Designing a nanobody against DNA polymerase mu

The target is DNA polymerase mu from Theria, possibly just one domain of it: GTPPSTRFPGVAIYLVEPRMGRSRRAFLTGLARSKGFRVLDACSSEATHVVMEETSAEEAVSWQERRMAAAPPGCTPPALLDISWLTESLGAGQPVPVECRHRLE

The starting nanobody, numbered sequentially along its chain, is: QVQLQESGGGLVQAGGSLRLSCAASGSTSGIDLMGWYRQAPGKEREFVAGILRAQLPRYADSVKGRFTISRDNDTVYLQMNSLKPEDTAVYYCAATERRTSYYAGDPEYWGQGTQVTVSS

Structure prediction before any mutation:
């Protein structure tokens, strides 16, 4: 069959796995892809929106510092977002603007 | 510590409809994803439909347009229309916590199942 198309250039989502368990992460991934979002299977420099659940600002910053230490120079850091950004965007069928309440940092 | 109780299965002619229900009880505050899987004799259990507490549903391709999942807090419903003999299976309610643990590959909680039989 035809590969799923993506609808939203500039949006590449990575779901941080340790807090979501595999079953729930797979469900969210499938749902997002069905609505045209690009969801990455692995953390990479392509990520623009990194979505975390039940993660403090300190934990999110620590995660990003470790990621950026391993990233190629000049990589644009992704937005570090609470799960609420994803669920609101899925409800809307398109990426919602990132608001202060969505940001972990 | 979460129990799931299904109801609503039965025998129906092809083209008919059934409505399944599943109520979760116990320590349910951490449950986010609820849904349905099914298993036909001699086949692997497969995902049918799921819905988040935020009311965001997802369906297997084989049931899109015919089945509708809905949810009221800790109770989930599956309206099955235009039923086909291929839909004959035991239908299991399943639930997944929001959780921070990486260990689970499948839903943590399962009902006992309810038989749906579609005759031609």
């Amino acid at each position: 069959g035809t590969p799923p198309s993506t609808r939203f250039p500039g949006v590449a989502i990575y779901l941080v796995e340790p807090r979501m368990g595999r079953s729930r992460r797979a469900f969210l991934t499938g749902l997002a892809r069905s609505k045209g979002f690009r969801v990455l299977d692995a953390c990479s420099s392509e990520a623009t929106h990194v979505v975390m659940e039940e993660t403090s600002a300190e934990e999110a910053v620590s995660w990003q510092e470790r990621r950026m230490a391993a990233a190629p120079p000049g990589c644009t850091p992704p937005a570090l977002l609470d799960i609420s950004w994803l669920t609101e965007s899925l409800g809307a069928g398109q990426p919602v603007p990132v608001e202060c309440r969505h940001r972990l940092e | 510590q979460v129990q799931l109780q299904e109801s609503g299965g039965g025998l129906v002619q092809a083209g008919g409809s059934l409505r399944l229900s599943c109520a979760a009880s116990g320590s349910t505050s951490g449950i986010d994803l609820m849904g349905w899987y099914r298993q036909a004799p001699g086949k692997e259990r497969e995902f049918v439909a799921g819905i988040l507490r935020a009311q965001l549903p997802r369906y297997a391709d084989s049931v899109k347009g015919r089945f509708t999942i809905s949810r009221d807090n800790d109770t989930v419903y599956l309206q099955m229309n235009s039923l086909k003999p291929e839909d004959t299976a035991v239908y299991y309610c399943a639930a997944t916590e929001r959780r921070t643990s990486y260990y689970a590959g499948d839903p943590e909680y399962w009902g006992q199942g309810t038989q749906v039989t579609v005759s031609s």

Every structure and effect on binding described here is computed, not measured.

1. What do R99P and P107I do together in the nanobody's CDR3? Result: the variant ranks about level with the start, so neither swap is kept. R99 only grazes the target's R19, M20 and G21, whereas P99 lies against its F27 and makes a backbone hydrogen bond to R24. I107 loses the proline's faint touch on target S23. The nanobody also docks differently, so the new contacts may reflect that shift.

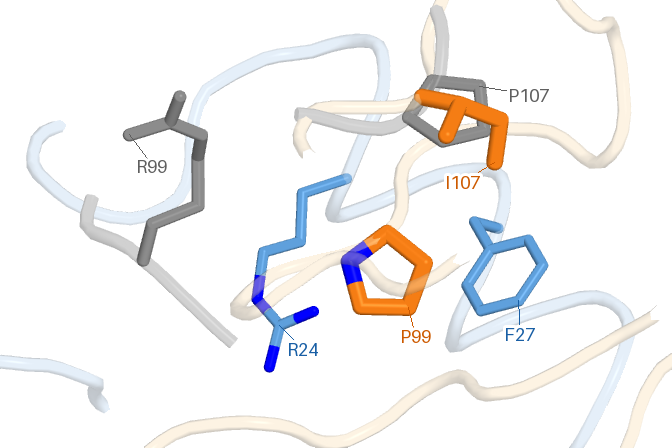
R99P and P107I near target R24 and F27, with the old binder laid onto the new pose, old side chains in gray, new ones in orange and target residues in blue. Only one of the repeated predictions is pictured each time, with dashes for its possible hydrogen bonds; only those that persist from model to model count as bonds in the text.

2. How does D106T, also in CDR3, fare? Result: the predicted effect is neutral, and D106 stays. Aspartate and threonine both merely brush the target's S23, so at this stage the negative charge seems to contribute little.

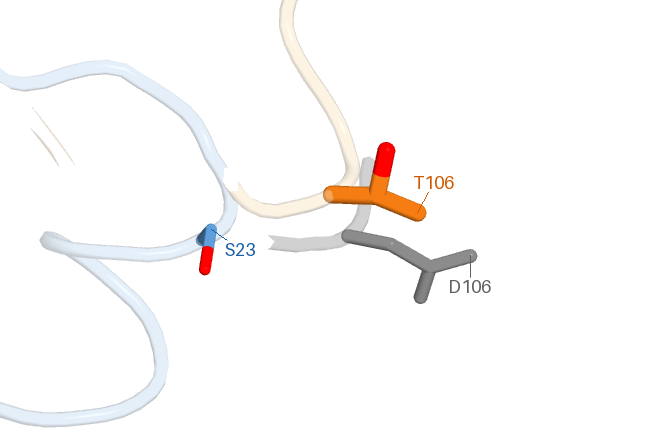
D106T beside target S23.

3. What happens with D32N in CDR1? Result: this is a far poorer predicted binder. D32 rests against the target's helical R24 and forms a salt bridge with it. Asparagine is nearly the same shape but uncharged, and with it the nanobody cannot be placed reliably. That points to the charge pair as an anchor.

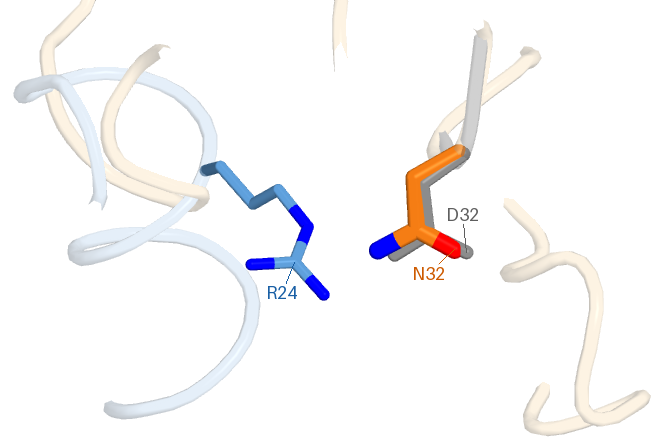
D32N and target R24, with the variant laid onto the earlier pose.

4. What about Y102K in CDR3? Result: the ranking hardly moves, and the tyrosine stays. Y102 lies against the target's E17 and R22 and hydrogen bonds to both, while lysine makes no lasting contact. Those bonds look useful but appear dispensable.

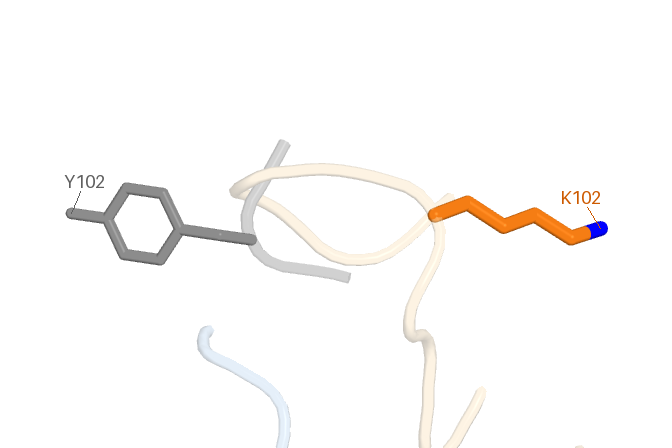
Y102K, with the old binder laid onto the new pose.

5. How do D32S in CDR1 and S101A in CDR3 combine? Result: the modelled interaction gets much weaker. No dependable pose emerges. S101 only skims target G21, whereas D32 supplies the salt bridge to R24. The swaps are not separated here, but a second neutral residue at 32 fits the idea that R24 needs an acidic partner.

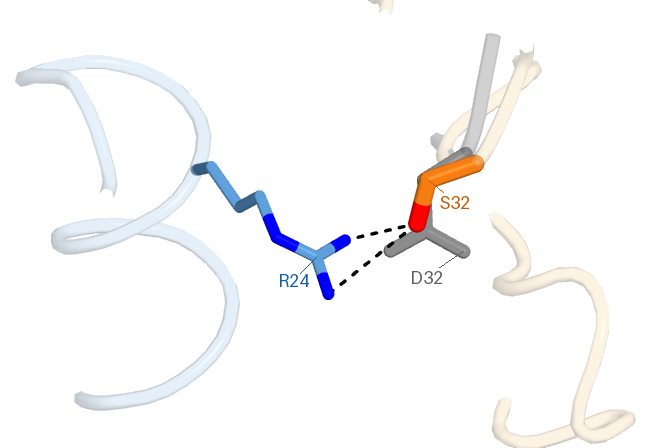
D32S next to target R24.

6. What does reversing a CDR3 charge with E97R do? Result: the variant ranks higher and becomes the current lead. Position 97 has only a glancing contact with target R24 before and after, so its own contacts do not explain the gain. The nanobody's L33 and T96 now settle against R24, which suggests an indirect effect on how the loops sit.

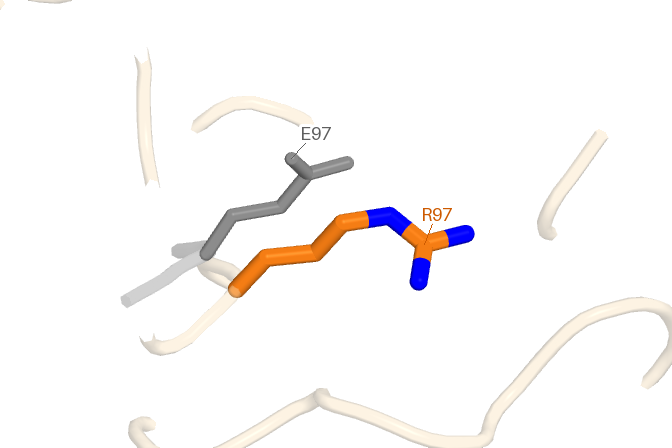
The E97R swap in close-up.

7. With R97 in place, what comes of S101D in CDR3? Result: the predicted effect is negative, and the swap is dropped. Serine has no stable contact with the target here, and aspartate only just reaches its G21. The contacts offer no clear reason for the decline.

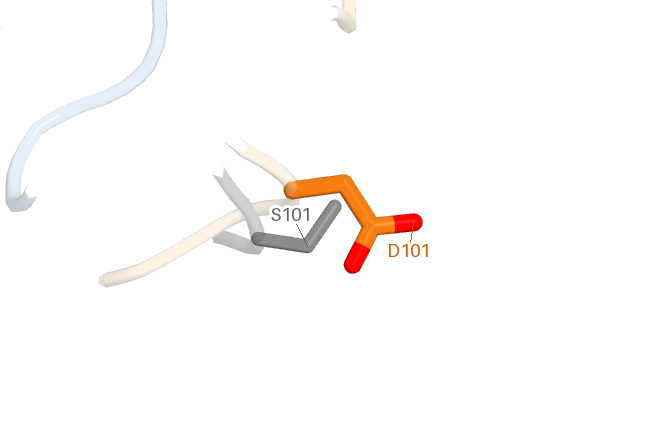
The S101D swap in close-up.

8. What follows from G50E in CDR2 with Y102P in CDR3? Result: the variant ranks far below the current lead. G50 lightly touches target F27, and Y102 now only grazes P18; after the swaps, the pose is uncertain. Glutamate may crowd a charge against the aromatic ring, or proline may distort CDR3, and this pair cannot tell us which.

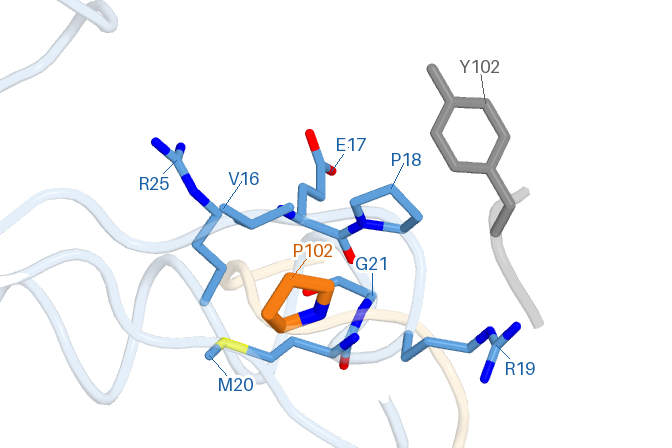
Y102P near target E17, P18 and R19, with the variant laid onto the earlier pose.

9. How does the current lead respond to R58N in CDR2 and T96V in CDR3? Result: the modelled interaction gets stronger, and both swaps carry forward. N58 gives up the arginine's hydrogen bond to the backbone of target A26 and its contact with G30, but still lies against F27 and L31. V96, with a methyl in place of threonine's hydroxyl, contacts target S23 as well as R24. Elsewhere, the nanobody's E108 gains a hydrogen bond to S23, and its R99 moves from target E54 to G21. A closer fit along the helix is plausible, though neither swap can take the credit alone.

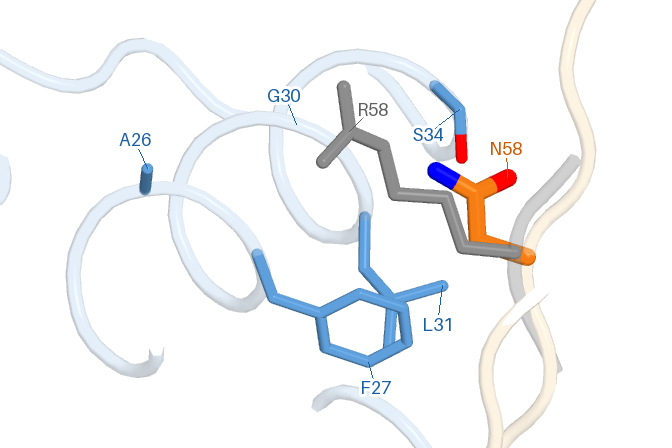
R58N among target A26, F27, G30, L31 and S34.

10. What is the effect of L33S in CDR1 plus Y102L in CDR3? Result: predicted binding is much weaker. The variant has no well-defined placement. L33 sits against both R24 and F27 of the target, a surface that small, polar serine would cover poorly. Since Y102 has no steady contact in the current lead, losing the leucine is the likelier cause, though it is not tested alone.

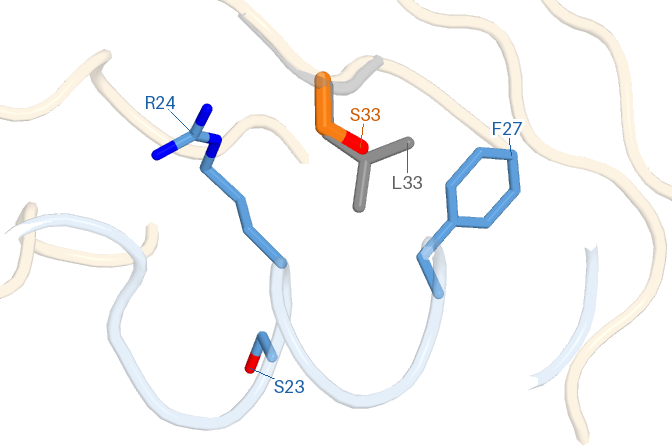
L33S by target S23, R24 and F27, with the variant laid onto the earlier pose.

11. Where do G30R in CDR1 and R98K in CDR3 take the design? Result: this is a better predicted binder, and it takes over as the current lead. The nanobody's G30 has no stable contact, but R30 reaches the target's E54 to form a salt bridge. K98 preserves the arginine's contact with R24 and its salt bridge to E53, while the nanobody's R99 gains a bridge to target E17. Positive side chains seem well suited to these acidic loop residues, although each swap's share is unknown.

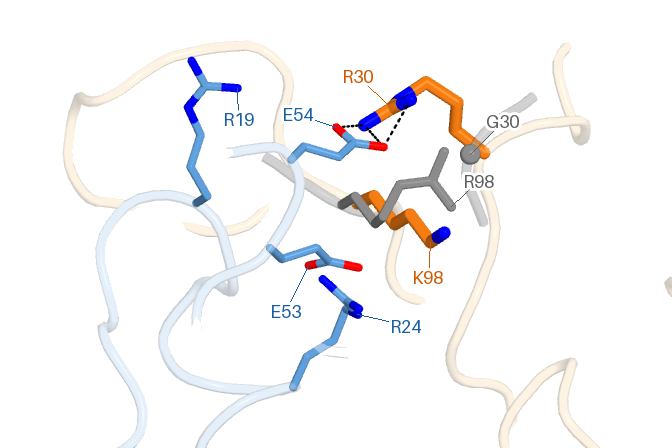
G30R and R98K with target R19, R24, E53 and E54.

12. What if CDR3 takes on glutamates through T100E and Y102E? Result: the modelled interaction is about as strong as before, so the current lead stands. Position 100 stays out of steady contact. E102 forms a salt bridge with target R19, which tyrosine only brushes, but also sits near the like-charged E59. Meanwhile, the nanobody's R99 loses its contacts with E17 and G21, and D106 loses a hydrogen bond to the R22 backbone. The gains and losses may simply cancel.

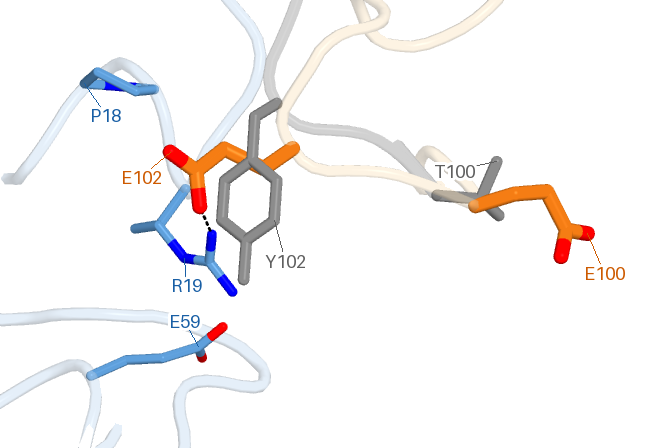
T100E and Y102E with target P18, R19 and E59.

13. How do I51V in CDR2 and K98N in CDR3 play out? Result: the predicted effect is strongly negative. Position 51 only skims target F27 with either side chain. Short, neutral N98, however, loses the salt bridge to E53 and is left grazing R24, E53 and E54, and R99's bridge to E17 goes too. The missing charge at 98 is the more natural explanation, but I51V may contribute.

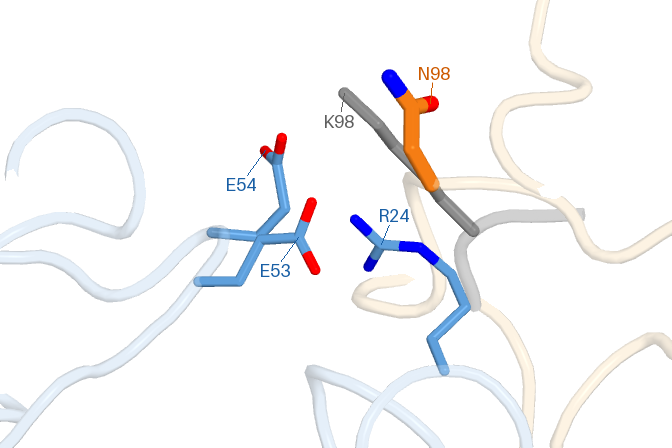
K98N beside target R24, E53 and E54.

14. What happens when D106T is paired with P57A in CDR2? Result: the variant ranks lower. Position 57 touches target F27 and L31 only lightly either way. Unlike in variant 2, D106 now nestles against G21 and R22, hydrogen bonding to S23 and to the backbone of R22 and S23; threonine keeps just a faint touch on S23. R99 loses E17 and G21 and comes near the like-charged R19, and E108 loses its bond to S23. Although P57A is not isolated, this suggests that a once harmless swap can become costly as the interface changes.

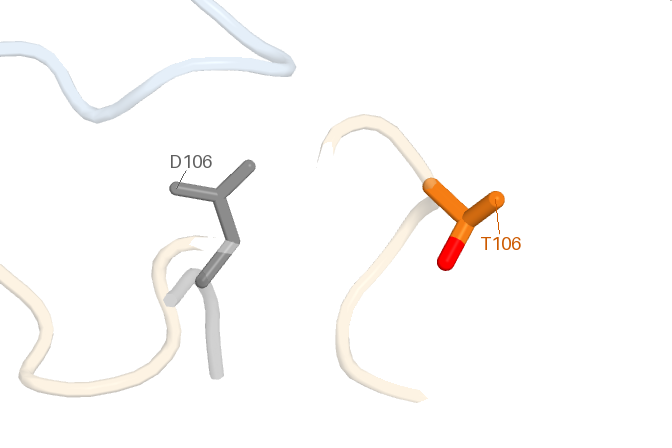
D106T, with the old binder laid onto the new pose.

15. What do L52R in CDR2 and S101M in CDR3 bring? Result: the variant is a much poorer predicted binder. It finds no reliable pose. L52 makes a hydrophobic contact with target F27, while S101 is peripheral, just brushing R19. That makes position 52 the main suspect.

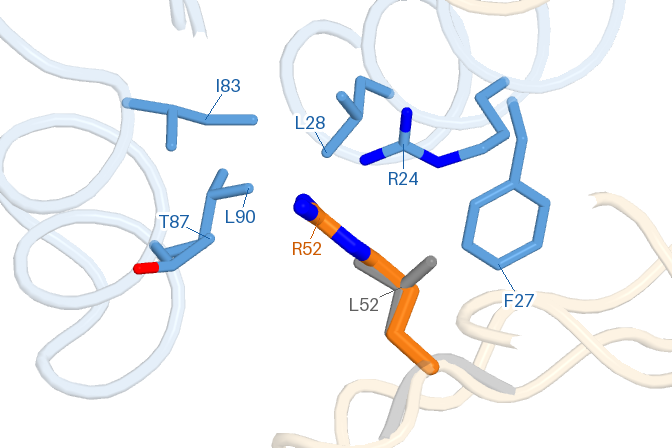
L52R near target F27, L28, T87 and L90, with the variant laid onto the earlier pose.

16. And L52R on its own? Result: it ranks far below the current lead. The pose is again uncertain, so this swap suffices without S101M. Arginine probably fits badly because it brings a long, charged side chain to the greasy surface around target F27.

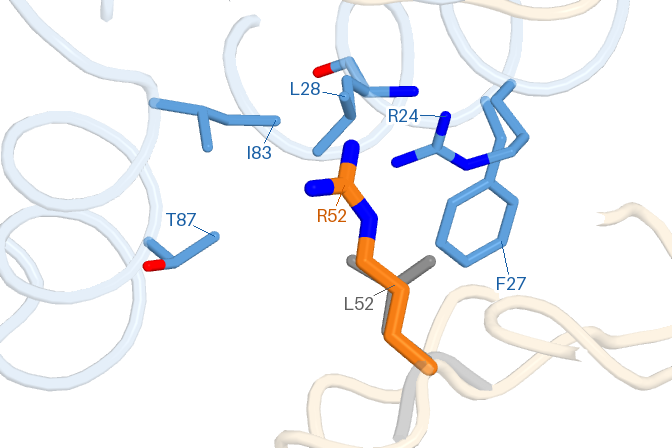
L52R near target R24, F27, L28 and T87, with the variant laid onto the earlier pose.

17. What about L52A in CDR2 together with R97K in CDR3? Result: the modelled interaction weakens sharply. Once more, no convincing placement is found. Alanine is nonpolar but probably too short to cover target F27 as leucine does. Alongside L52R, this suggests that position 52 needs both bulk and hydrophobicity, although a role for the swap at R97, which only grazes R24, cannot be excluded.

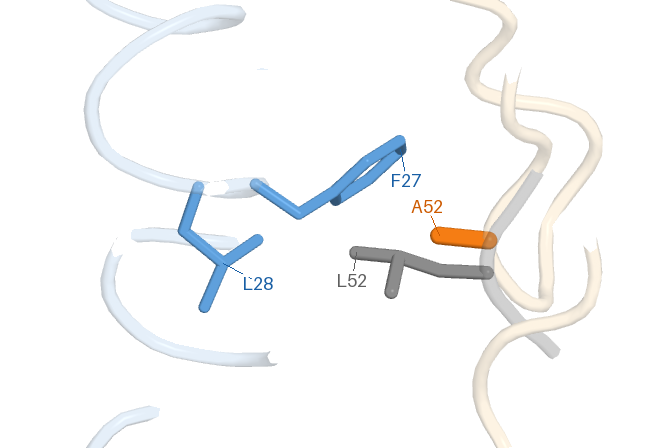
L52A by target F27 and L28.

18. What does R99P do alone in CDR3? Result: the ranking is essentially unchanged, and R99 stays. Proline gives up the salt bridge to target E17 and the hydrogen bond to the P18 backbone, but lies along R19, M20 and G21. The nanobody's K98 also picks up a salt bridge to E54, which may compensate.

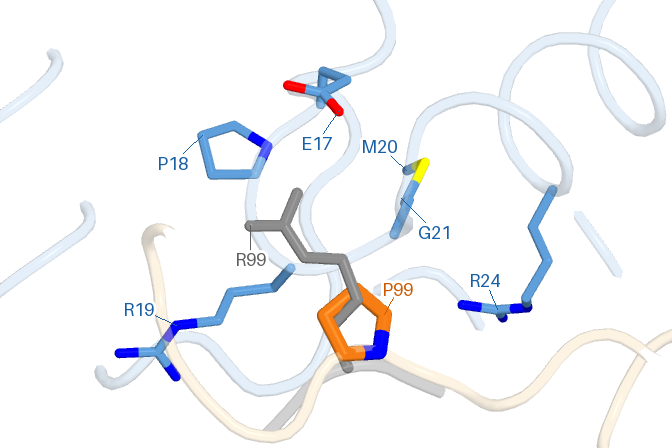
R99P along the target loop from E17 to G21, with R24 also shown.

The best design overall is variant 11, carrying G30R, R58N, T96V, E97R and R98K. It is a far better predicted binder than the start, with a confidently modelled interface.

Its sequence is: QVQLQESGGGLVQAGGSLRLSCAASGSTSRIDLMGWYRQAPGKEREFVAGILRAQLPNYADSVKGRFTISRDNDTVYLQMNSLKPEDTAVYYCAAVRKRTSYYAGDPEYWGQGTQVTVSS

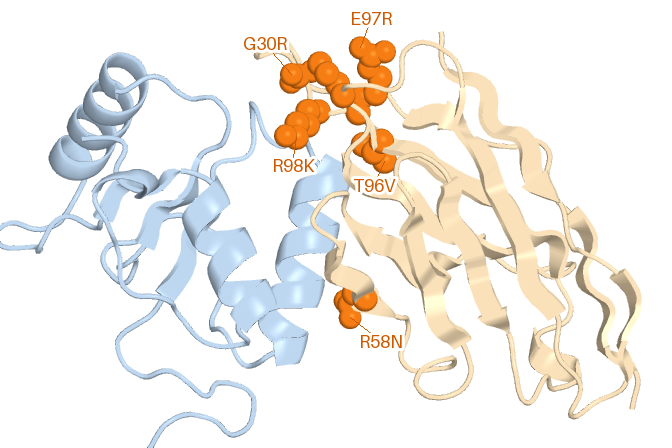
The final complex, with the target pale blue, the nanobody pale orange and the side chains that differ from the start as orange spheres.

So what does this target want? The predictions favor a binder that covers the helix bearing R24 and F27. Around target F27, that means bulky hydrophobic side chains: L52 above all, and probably L33. The binder's F47 also meets F27, and its L56 meets T87 and L90, though neither is varied here. Target R24 calls for an acid at binder position 32, with L33 and V96 alongside, while N58 is enough to contact F27 and L31.

Around that core, the predictions favor positive side chains at binder positions 30 and 98, facing target E54 and E53, and an aspartate at 106 to hydrogen bond with R22 and S23. Arginine beats glutamate at 97, apparently indirectly. Positions 99 and 102 can give up polar contacts at little predicted cost.

The clearest things to avoid are neutralizing D32, putting arginine at 52 and placing aspartate at 101. Paired swaps also argue, less directly, against shrinking L33 or L52, removing the charge at 98, and disturbing D106 once it is engaged.